User: What chemical problem does this site pose for a nanobody?

Reply: The target is an AraC/XylS-type helix-turn-helix domain from Rhodanobacteraceae. The site is largely helical, with leucines, alanines and a methionine lying beside glutamates, glutamines and histidines. A binder has to cover the nonpolar surface while satisfying the polar groups it takes out of water. Every structure and binding effect discussed here comes from computational prediction, not measurement.

User: These are the sequences, each numbered sequentially rather than by an antibody scheme.

Target: MPPAPHRAGEHGLTLTARSRVMRFIEQHLAERITLAELASAACMSRFHFARMFRVSFGQSPMEYVLTAKVDLAKQLLLAGSHSIAYVAAMLGFADQSHFTRSFRRVAGCSPRQYVAARNTHRRSA

Starting nanobody: QVQLVESGGGLVQAGGSLRLSCAASGFTIINYIAAWYRQAPGKEREWVAAINVRSGRTKYADSVKGRFTISRDNAKNTVYLQMNSLKPEDTAVYYCYVTGRRSYWGQGTQVTVSA

A model of the two together, with the target as the first chain:
């Protein structure tokens, strides 16, 4: 029995919905972002939005947001000397432990390891 | 065009005050973290202060706590650094930095604190 056909209209986010969601993420990246807020920006229900977002981006909306927050964290860490607690607070993480766990999941290393590796490469180059 | 322009630097005697401004054009800073960094000759650039522009939450390096205040005026799309009780050790080029979807650096403004 062949796999069920893709339903008509299940082609991911429209260009308009995609633009609204990306704008919302950009505008609120340093704040806590919820699935409900993203879905509202897309003018969709949460379940439909999450499904269409996954079609468009190959990952969940909240995993996409976390990746973007970690990319922002990398910029802050490399711009100068910071406490890890400062970066976590400025990006709306609950605490440093939550931030470190999330950073490690996305970047493959701790925030401190990330800074150390970059400094070592710059000094060696 | 996107631009960050620092102003307010200069020469001041120890114990004096200066107010630095960082005016943004070509984008709205409300969605950014803004920060001041400084770099003295022969030293690494160091972070001074930061503000989450939307929430108003601030953080300071230990060396400037109680003497410096970062603030913003969203209507003017501008971030400020009020520097009080200045010391010769505060002598540096001060840079405005904003980060969010993209990151931008200002050109820098010289602050010189004489003994």
């Amino acid at each position: 029995m062949p796999p069920a056909p893709h339903r008509a209209g299940e082609h991911g986010l429209t260009l308009t919905a995609r633009s609204r969601v990306m704008r919302f993420i950009e505008q609120h990246l340093a704040e806590r972002i919820t699935l409900a807020e993203l879905a509202s920006a897309a003018c969709m229900s949460r379940f439909h939005f999450a499904r269409m977002f996954r079609v468009s981006f190959g990952q969940s909306p909240m995993e996409y947001v976390l990746t973007a927050k970690v990319d922002l964290a990398k910029q802050l860490l490399l711009a100068g000397s910071h406490s890890i607690a400062y970066v976590a607070a400025m990006l709306g993480f609950a605490d440093q432990s939550h931030f470190t766990r999330s950073f490690r999941r996305v970047a493959g290393c701790s925030p401190r390891q990330y800074v150390a590796a970059r400094n070592t490469h710059r000094r060696s180059a | 065009q996107v631009q960050l322009v620092e102003s307010g630097g200069g020469l001041v005697q120890a114990g004096g005050s200066l107010r630095l401004s960082c005016a943004a054009s070509g984008f709205t800073i409300i969605n950014y973290i803004a920060a001041w960094y400084r770099q003295a000759p022969g030293k690494e650039r160091e972070w001074v202060a930061a503000i989450n522009v939307r929430s108003g939450r601030t953080k300071y390096a230990d060396s400037v706590k109680g003497r410096f205040t970062i603030s913003r005026d969203n209507a003017k799309n501008t971030v400020y650094l009020q520097m009080n009780s200045l010391k010769p050790e505060d002598t540096a080029v001060y840079y405005c930095y904003v980060t969010g979807r993209r990151s931008y650096w200002g050109q820098g403004t010289q602050v010189t604190v004489s003994a």

The starting nanobody is the reference until a mutant improves on it. What does R54I in its CDR2 do?

Reply: It is predicted to diminish binding. The binder's R54 hydrogen-bonds to the backbone of target Q27 and lies against target E31, whereas the mutant cannot be placed reliably on the target. Isoleucine has no side-chain donor and no positive charge, so it probably suits this polar, acidic edge less well.

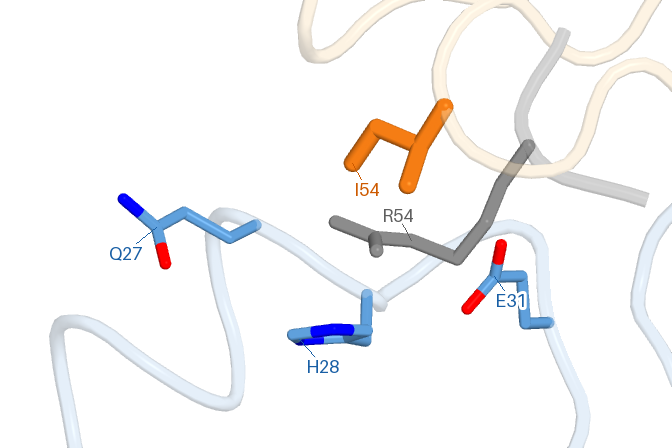
R54I near target Q27, H28 and E31, with the old side chain gray, the new one orange and target residues blue. The close-ups each come from a single predicted structure, whose polar contacts are dashed; the text follows the consensus of the predictions, so the two can differ.

User: What about I33G in CDR1?

Reply: That gives a large predicted loss. I33 nestles among target A30, L76 and M90, and with glycine the binding arrangement becomes uncertain. Removing the side chain presumably leaves this nonpolar patch uncovered, and may also loosen the loop.

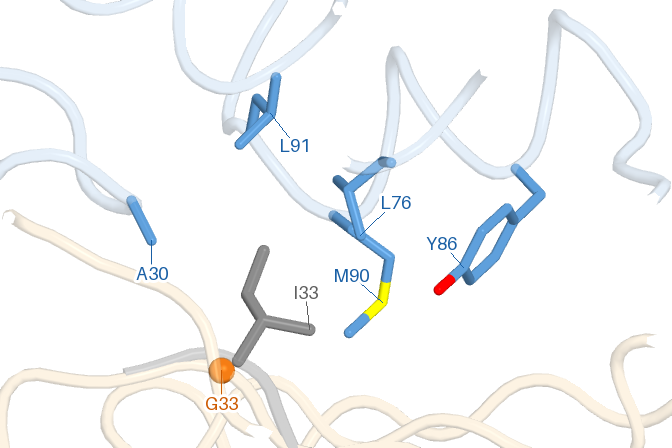
I33G, overlaid on the reference pose, with target A30, L76, Y86, M90 and L91.

User: How does R54S/S55T fare?

Reply: It scores below the reference, with no dependable placement. Serine can hydrogen-bond, but is probably too short to reach the target's Q27 backbone as arginine does. The binder's S55 only grazes target E31, and the effect of threonine there cannot be separated out.

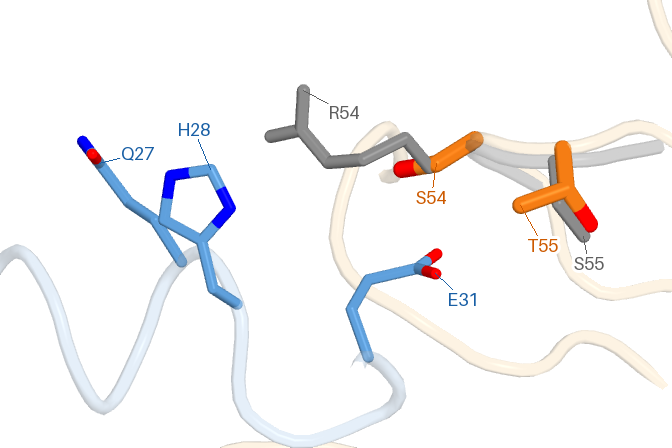
R54S/S55T, overlaid on the reference pose, with target Q27, H28 and E31.

User: And R54P/Y97W?

Reply: This mutant is predicted to bind worse, and its orientation is unresolved. Proline removes the arginine's donors and constrains the CDR2 backbone. In CDR3, Y97 rests against target A79, where tryptophan would need more room. Either change could contribute.

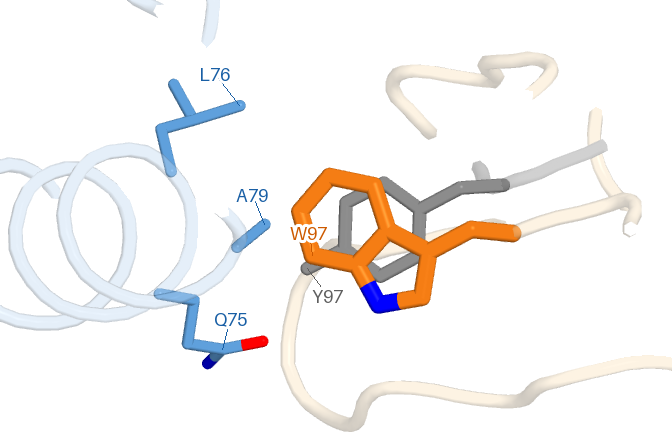
Y97W with target Q75, L76 and A79.

User: What happens with I33L/I51L/R54T/R101A?

Reply: Predicted binding falls sharply, and no trustworthy pose emerges. The leucines reshape I33 on the nonpolar patch and I51, which brushes target M90. The other changes remove the arginines that meet target E31 and E26. Losing positive charge beside both glutamates is a plausible cause, but no single change can be blamed.

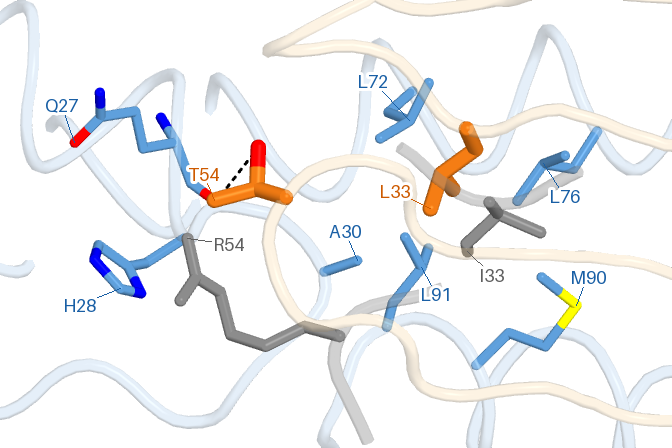
I33L and R54T with target Q27, H28, A30, L72, L76, M90 and L91.

User: What does N31Y/T58I do?

Reply: It brings a predicted gain and becomes the reference. In CDR1, both the old asparagine and the new tyrosine lie against target Q27, but the ring offers a broader surface. Position 58 in CDR2 has no lasting target contact with either residue. That makes Y31 the likelier contributor, although an indirect effect of I58 remains possible.

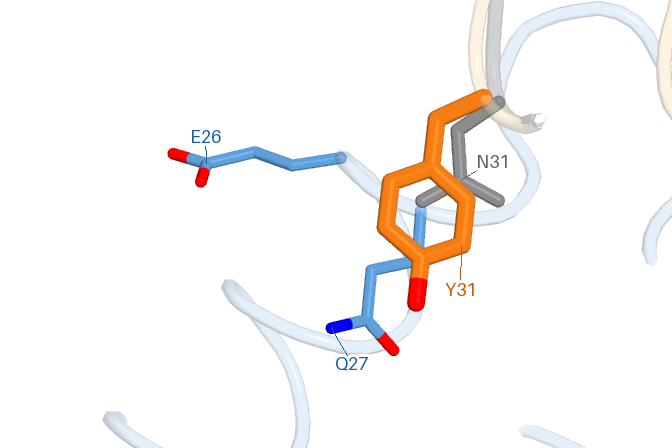
N31Y with target E26 and Q27.

User: How about S103N in CDR3?

Reply: It is predicted to be harmful. Asparagine sits more fully against target Q75, which serine only skims. Elsewhere, however, the binder's framework Y37 loses its hydrogen bond and packing with target H82. The larger side chain may shift the binder, trading one contact for another.

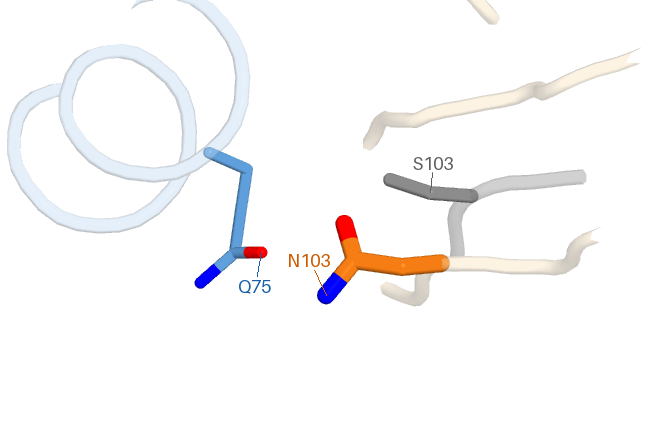
S103N with target Q75.

User: And R54T/R57Q in CDR2?

Reply: The mutant scores far below the reference and has no reliable docking position. In the current reference, R54 forms a salt bridge with target E31. R57 hydrogen-bonds to the backbone of target A89 and lies along A89 and M90. Both replacements are shorter and neutral, so the loop probably loses both reach and charge complementarity.

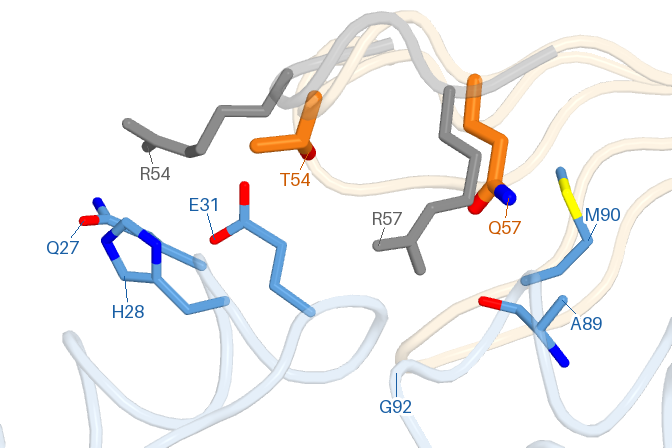
R54T/R57Q with target Q27, H28, E31, A89, M90 and G92.

User: What is the result for I33S/T99Y?

Reply: A large predicted loss, with the complex left poorly defined. Serine puts a small polar group where I33 covered target A30, L76 and M90, echoing the glycine mutant. In CDR3, T99 touches target L72 and L76, and tyrosine may be too bulky there, but this pair cannot establish that.

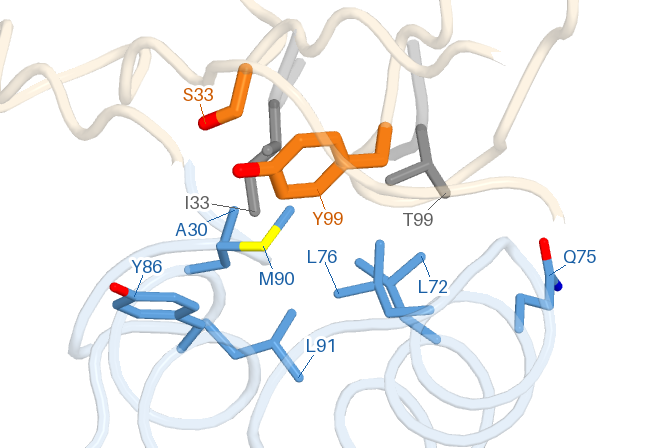
T99Y/I33S with target A30, L72, Q75, L76, Y86, M90 and L91.

User: What does Y31F do?

Reply: It is predicted to be harmless, scoring about level with the reference, which keeps its tyrosine. Phenylalanine rests against target Q27 just as tyrosine does. In this design the hydroxyl appears to add little beyond what the ring provides.

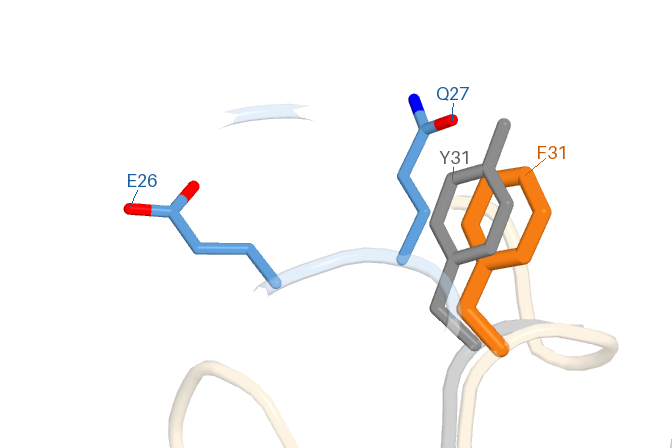
Y31F with target E26 and Q27.

User: How does N52T in CDR2 fare?

Reply: It is predicted to boost binding and is carried forward into the reference. Asparagine hydrogen-bonds to the backbone of target A30, while threonine instead sits against target M90, a contact that suits its methyl group.

The neighbors rearrange too. The binder's R57 takes up bonding to the A30 backbone and forms a salt bridge with target E31, while S55 also hydrogen-bonds to E31. R54 gives up its salt bridge, and I33 its contact with target L76. The benefit probably reflects this reorganized loop as a whole.

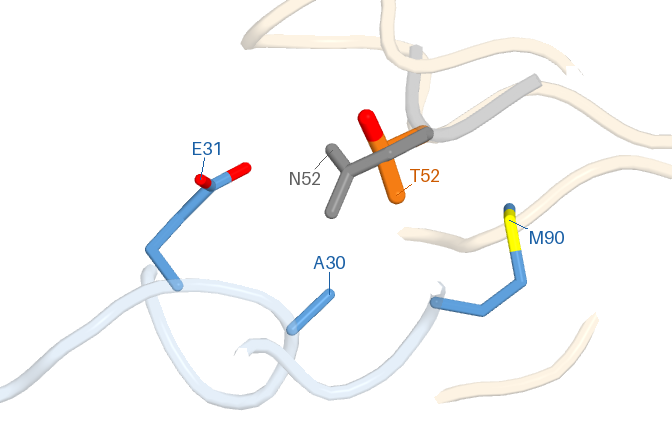
N52T with target A30, E31 and M90.

User: What about Y31F/I51N/T52S/Y97F?

Reply: It is predicted to bind much worse. F31 still meets target Q27, but N51 loses a faint contact with target M90, and S52 leaves M90 and merely brushes A30. F97 stays against target A79 but lacks tyrosine's hydrogen bond to the Q75 backbone.

The binder's T99 gains a hydrogen bond to Q75, while the Y37 bond to H82 and the S55 and R57 links to E31 disappear. Since Y31F was neutral earlier, a disturbed CDR2 is a reasonable suspect, though unproven.

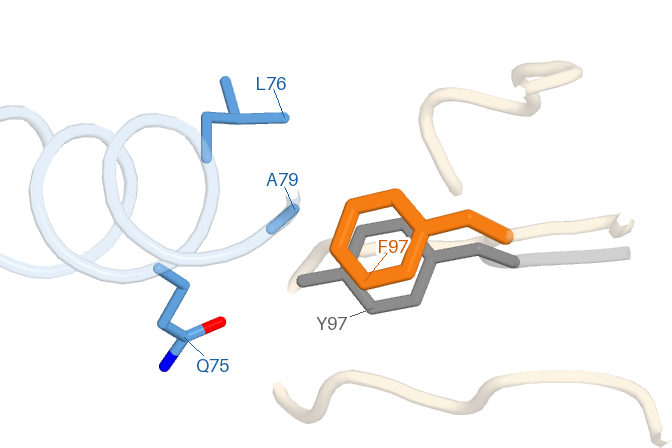
Y97F with target Q75, L76 and A79.

User: And S55R/G100V?

Reply: That pair scores below the reference. S55 hydrogen-bonds to target E31; arginine lies against E31 and bonds through its own backbone, without forming a salt bridge. In CDR3, valine loses glycine's light touch on target L29 and L72.

The binder's I33 regains target L76, and T99 and R101 gain hydrogen bonds to Q75, while Y37 loses its bond to H82. These mixed contacts do not clearly explain the result.

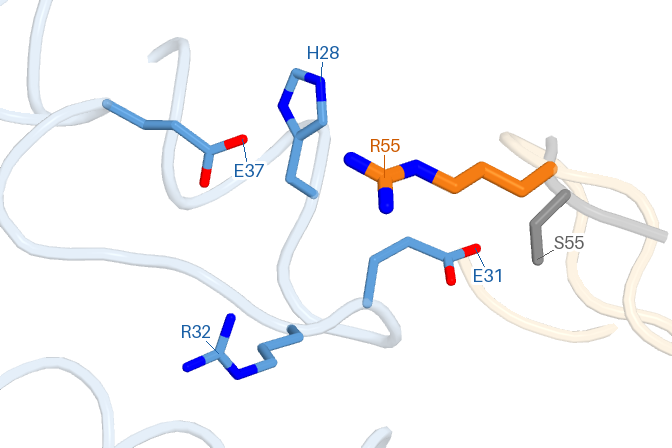
S55R with target H28, E31, R32 and E37.

User: What does Y97S do?

Reply: Predicted binding is essentially unchanged, and the reference stays as it is. Serine gives up tyrosine's contact with target A79 and its hydrogen bond to the Q75 backbone. The binder's R57 also loses its bond to the A89 backbone, while T99 settles against Q75. Y97 therefore seems dispensable here, which makes Y97F a less likely cause of the earlier loss.

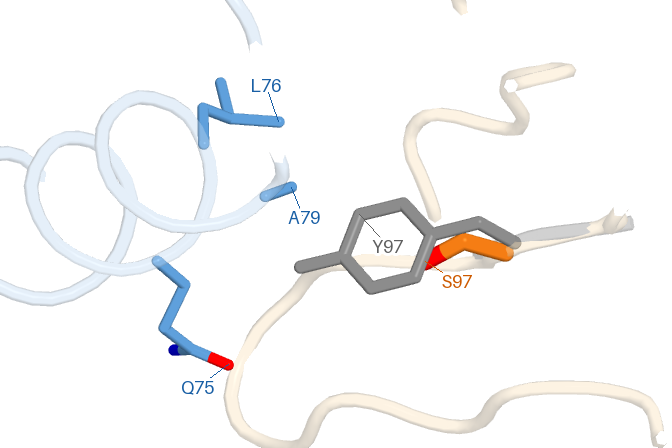
Y97S with target Q75, L76 and A79.

User: How does R54K/G100P fare?

Reply: It is predicted to diminish binding greatly. R54 lies against target H28 and E31, whereas lysine only hydrogen-bonds to H28. Proline loses glycine's slight contacts with target L29 and L72. The binder's Y32 and T99 gain hydrogen bonds to E26 and Q75 respectively, and Y37 loses its bond to H82.

Lysine keeps the charge, so arginine's flat, branched tip may matter. Alternatively, proline may distort CDR3.

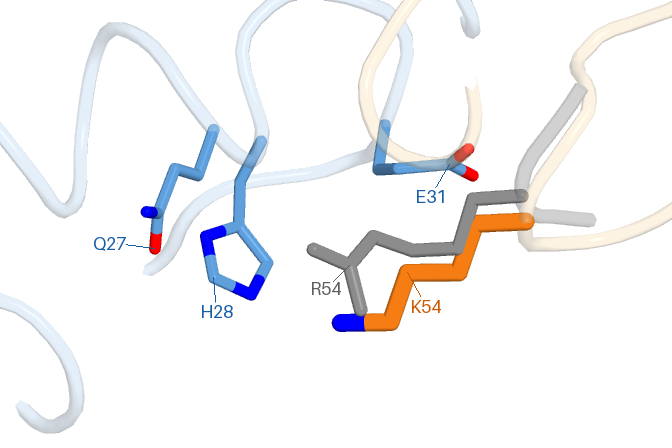
R54K with target Q27, H28 and E31.

User: What happens with I29F/Y32G/T99L/G100R?

Reply: It gives a large predicted gain and becomes the reference. L99 keeps threonine's contacts with target L72 and L76 and extends to Q75, plausibly filling this largely nonpolar surface better. R100 only grazes L72. In CDR1, position 29 stays off the target, and G32 lightly touches target A30, where tyrosine had no steady contact.

The binder's Y31 now lies against target E26 and hydrogen-bonds to it, and framework R45 gains a backbone-to-backbone bond with target S81. Y37 loses its hydrogen bond to H82, so that bond is evidently not required for a predicted gain. L99 is an appealing explanation, but none of these changes is tested alone.

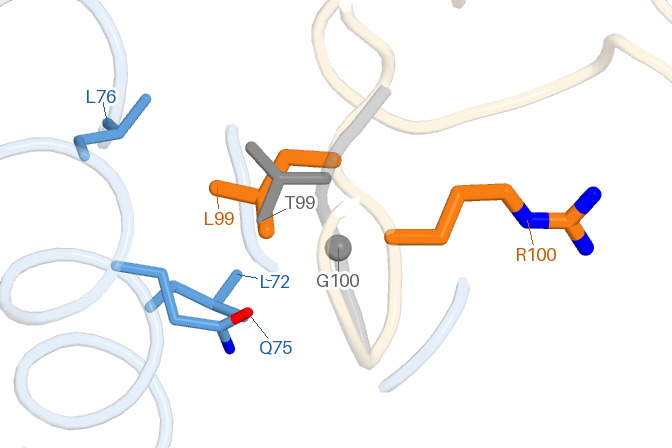
T99L and G100R with target L72, Q75 and L76.

User: Which design is best overall?

Reply: That last mutant, which carries I29F/N31Y/Y32G/N52T/T58I/T99L/G100R. It is predicted to bind far better than the starting nanobody, with a confidently modelled interface.

Final nanobody: QVQLVESGGGLVQAGGSLRLSCAASGFTFIYGIAAWYRQAPGKEREWVAAITVRSGRIKYADSVKGRFTISRDNAKNTVYLQMNSLKPEDTAVYYCYVLRRRSYWGQGTQVTVSA

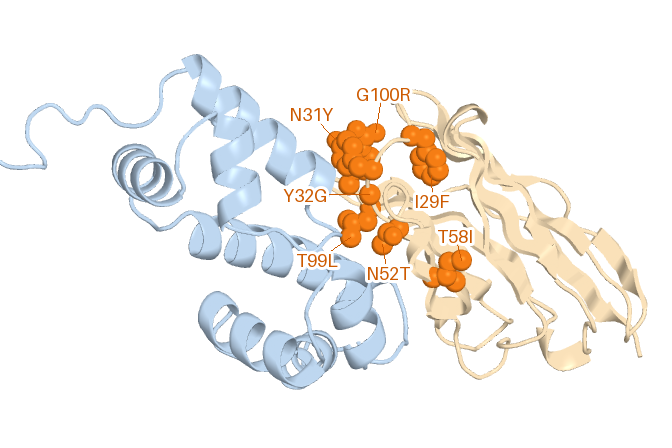
The final complex, with the target pale blue, the binder pale orange and side chains that differ from the start as orange spheres.

User: So what does this target want from a binder?

Reply: The predictions favor a nonpolar center with polar contacts around it. On the binder, that means isoleucine at 33 against target A30 and M90, threonine at 52 and, less certainly, leucine at 99 over target L72, Q75 and L76. Framework Y37, W47 and W105 cover the surface around target A79, H82 and Y86, although they are never varied.

At the acidic edge, the best design has R54 meeting target Q27, H28 and E31, with S55 and R57 bonding to E31 and R101 pairing with E26. Binder position 31 accepts either tyrosine or phenylalanine against Q27, though only tyrosine can make the final hydrogen bond to E26. Position 97 tolerates serine.

The predictions argue against shrinking I33, putting asparagine at 103 or replacing R54; every mutant lacking that arginine scores lower, though most carry other changes. They also discourage judging a change by its new contacts alone, since several mutants gain hydrogen bonds and are still predicted to bind worse.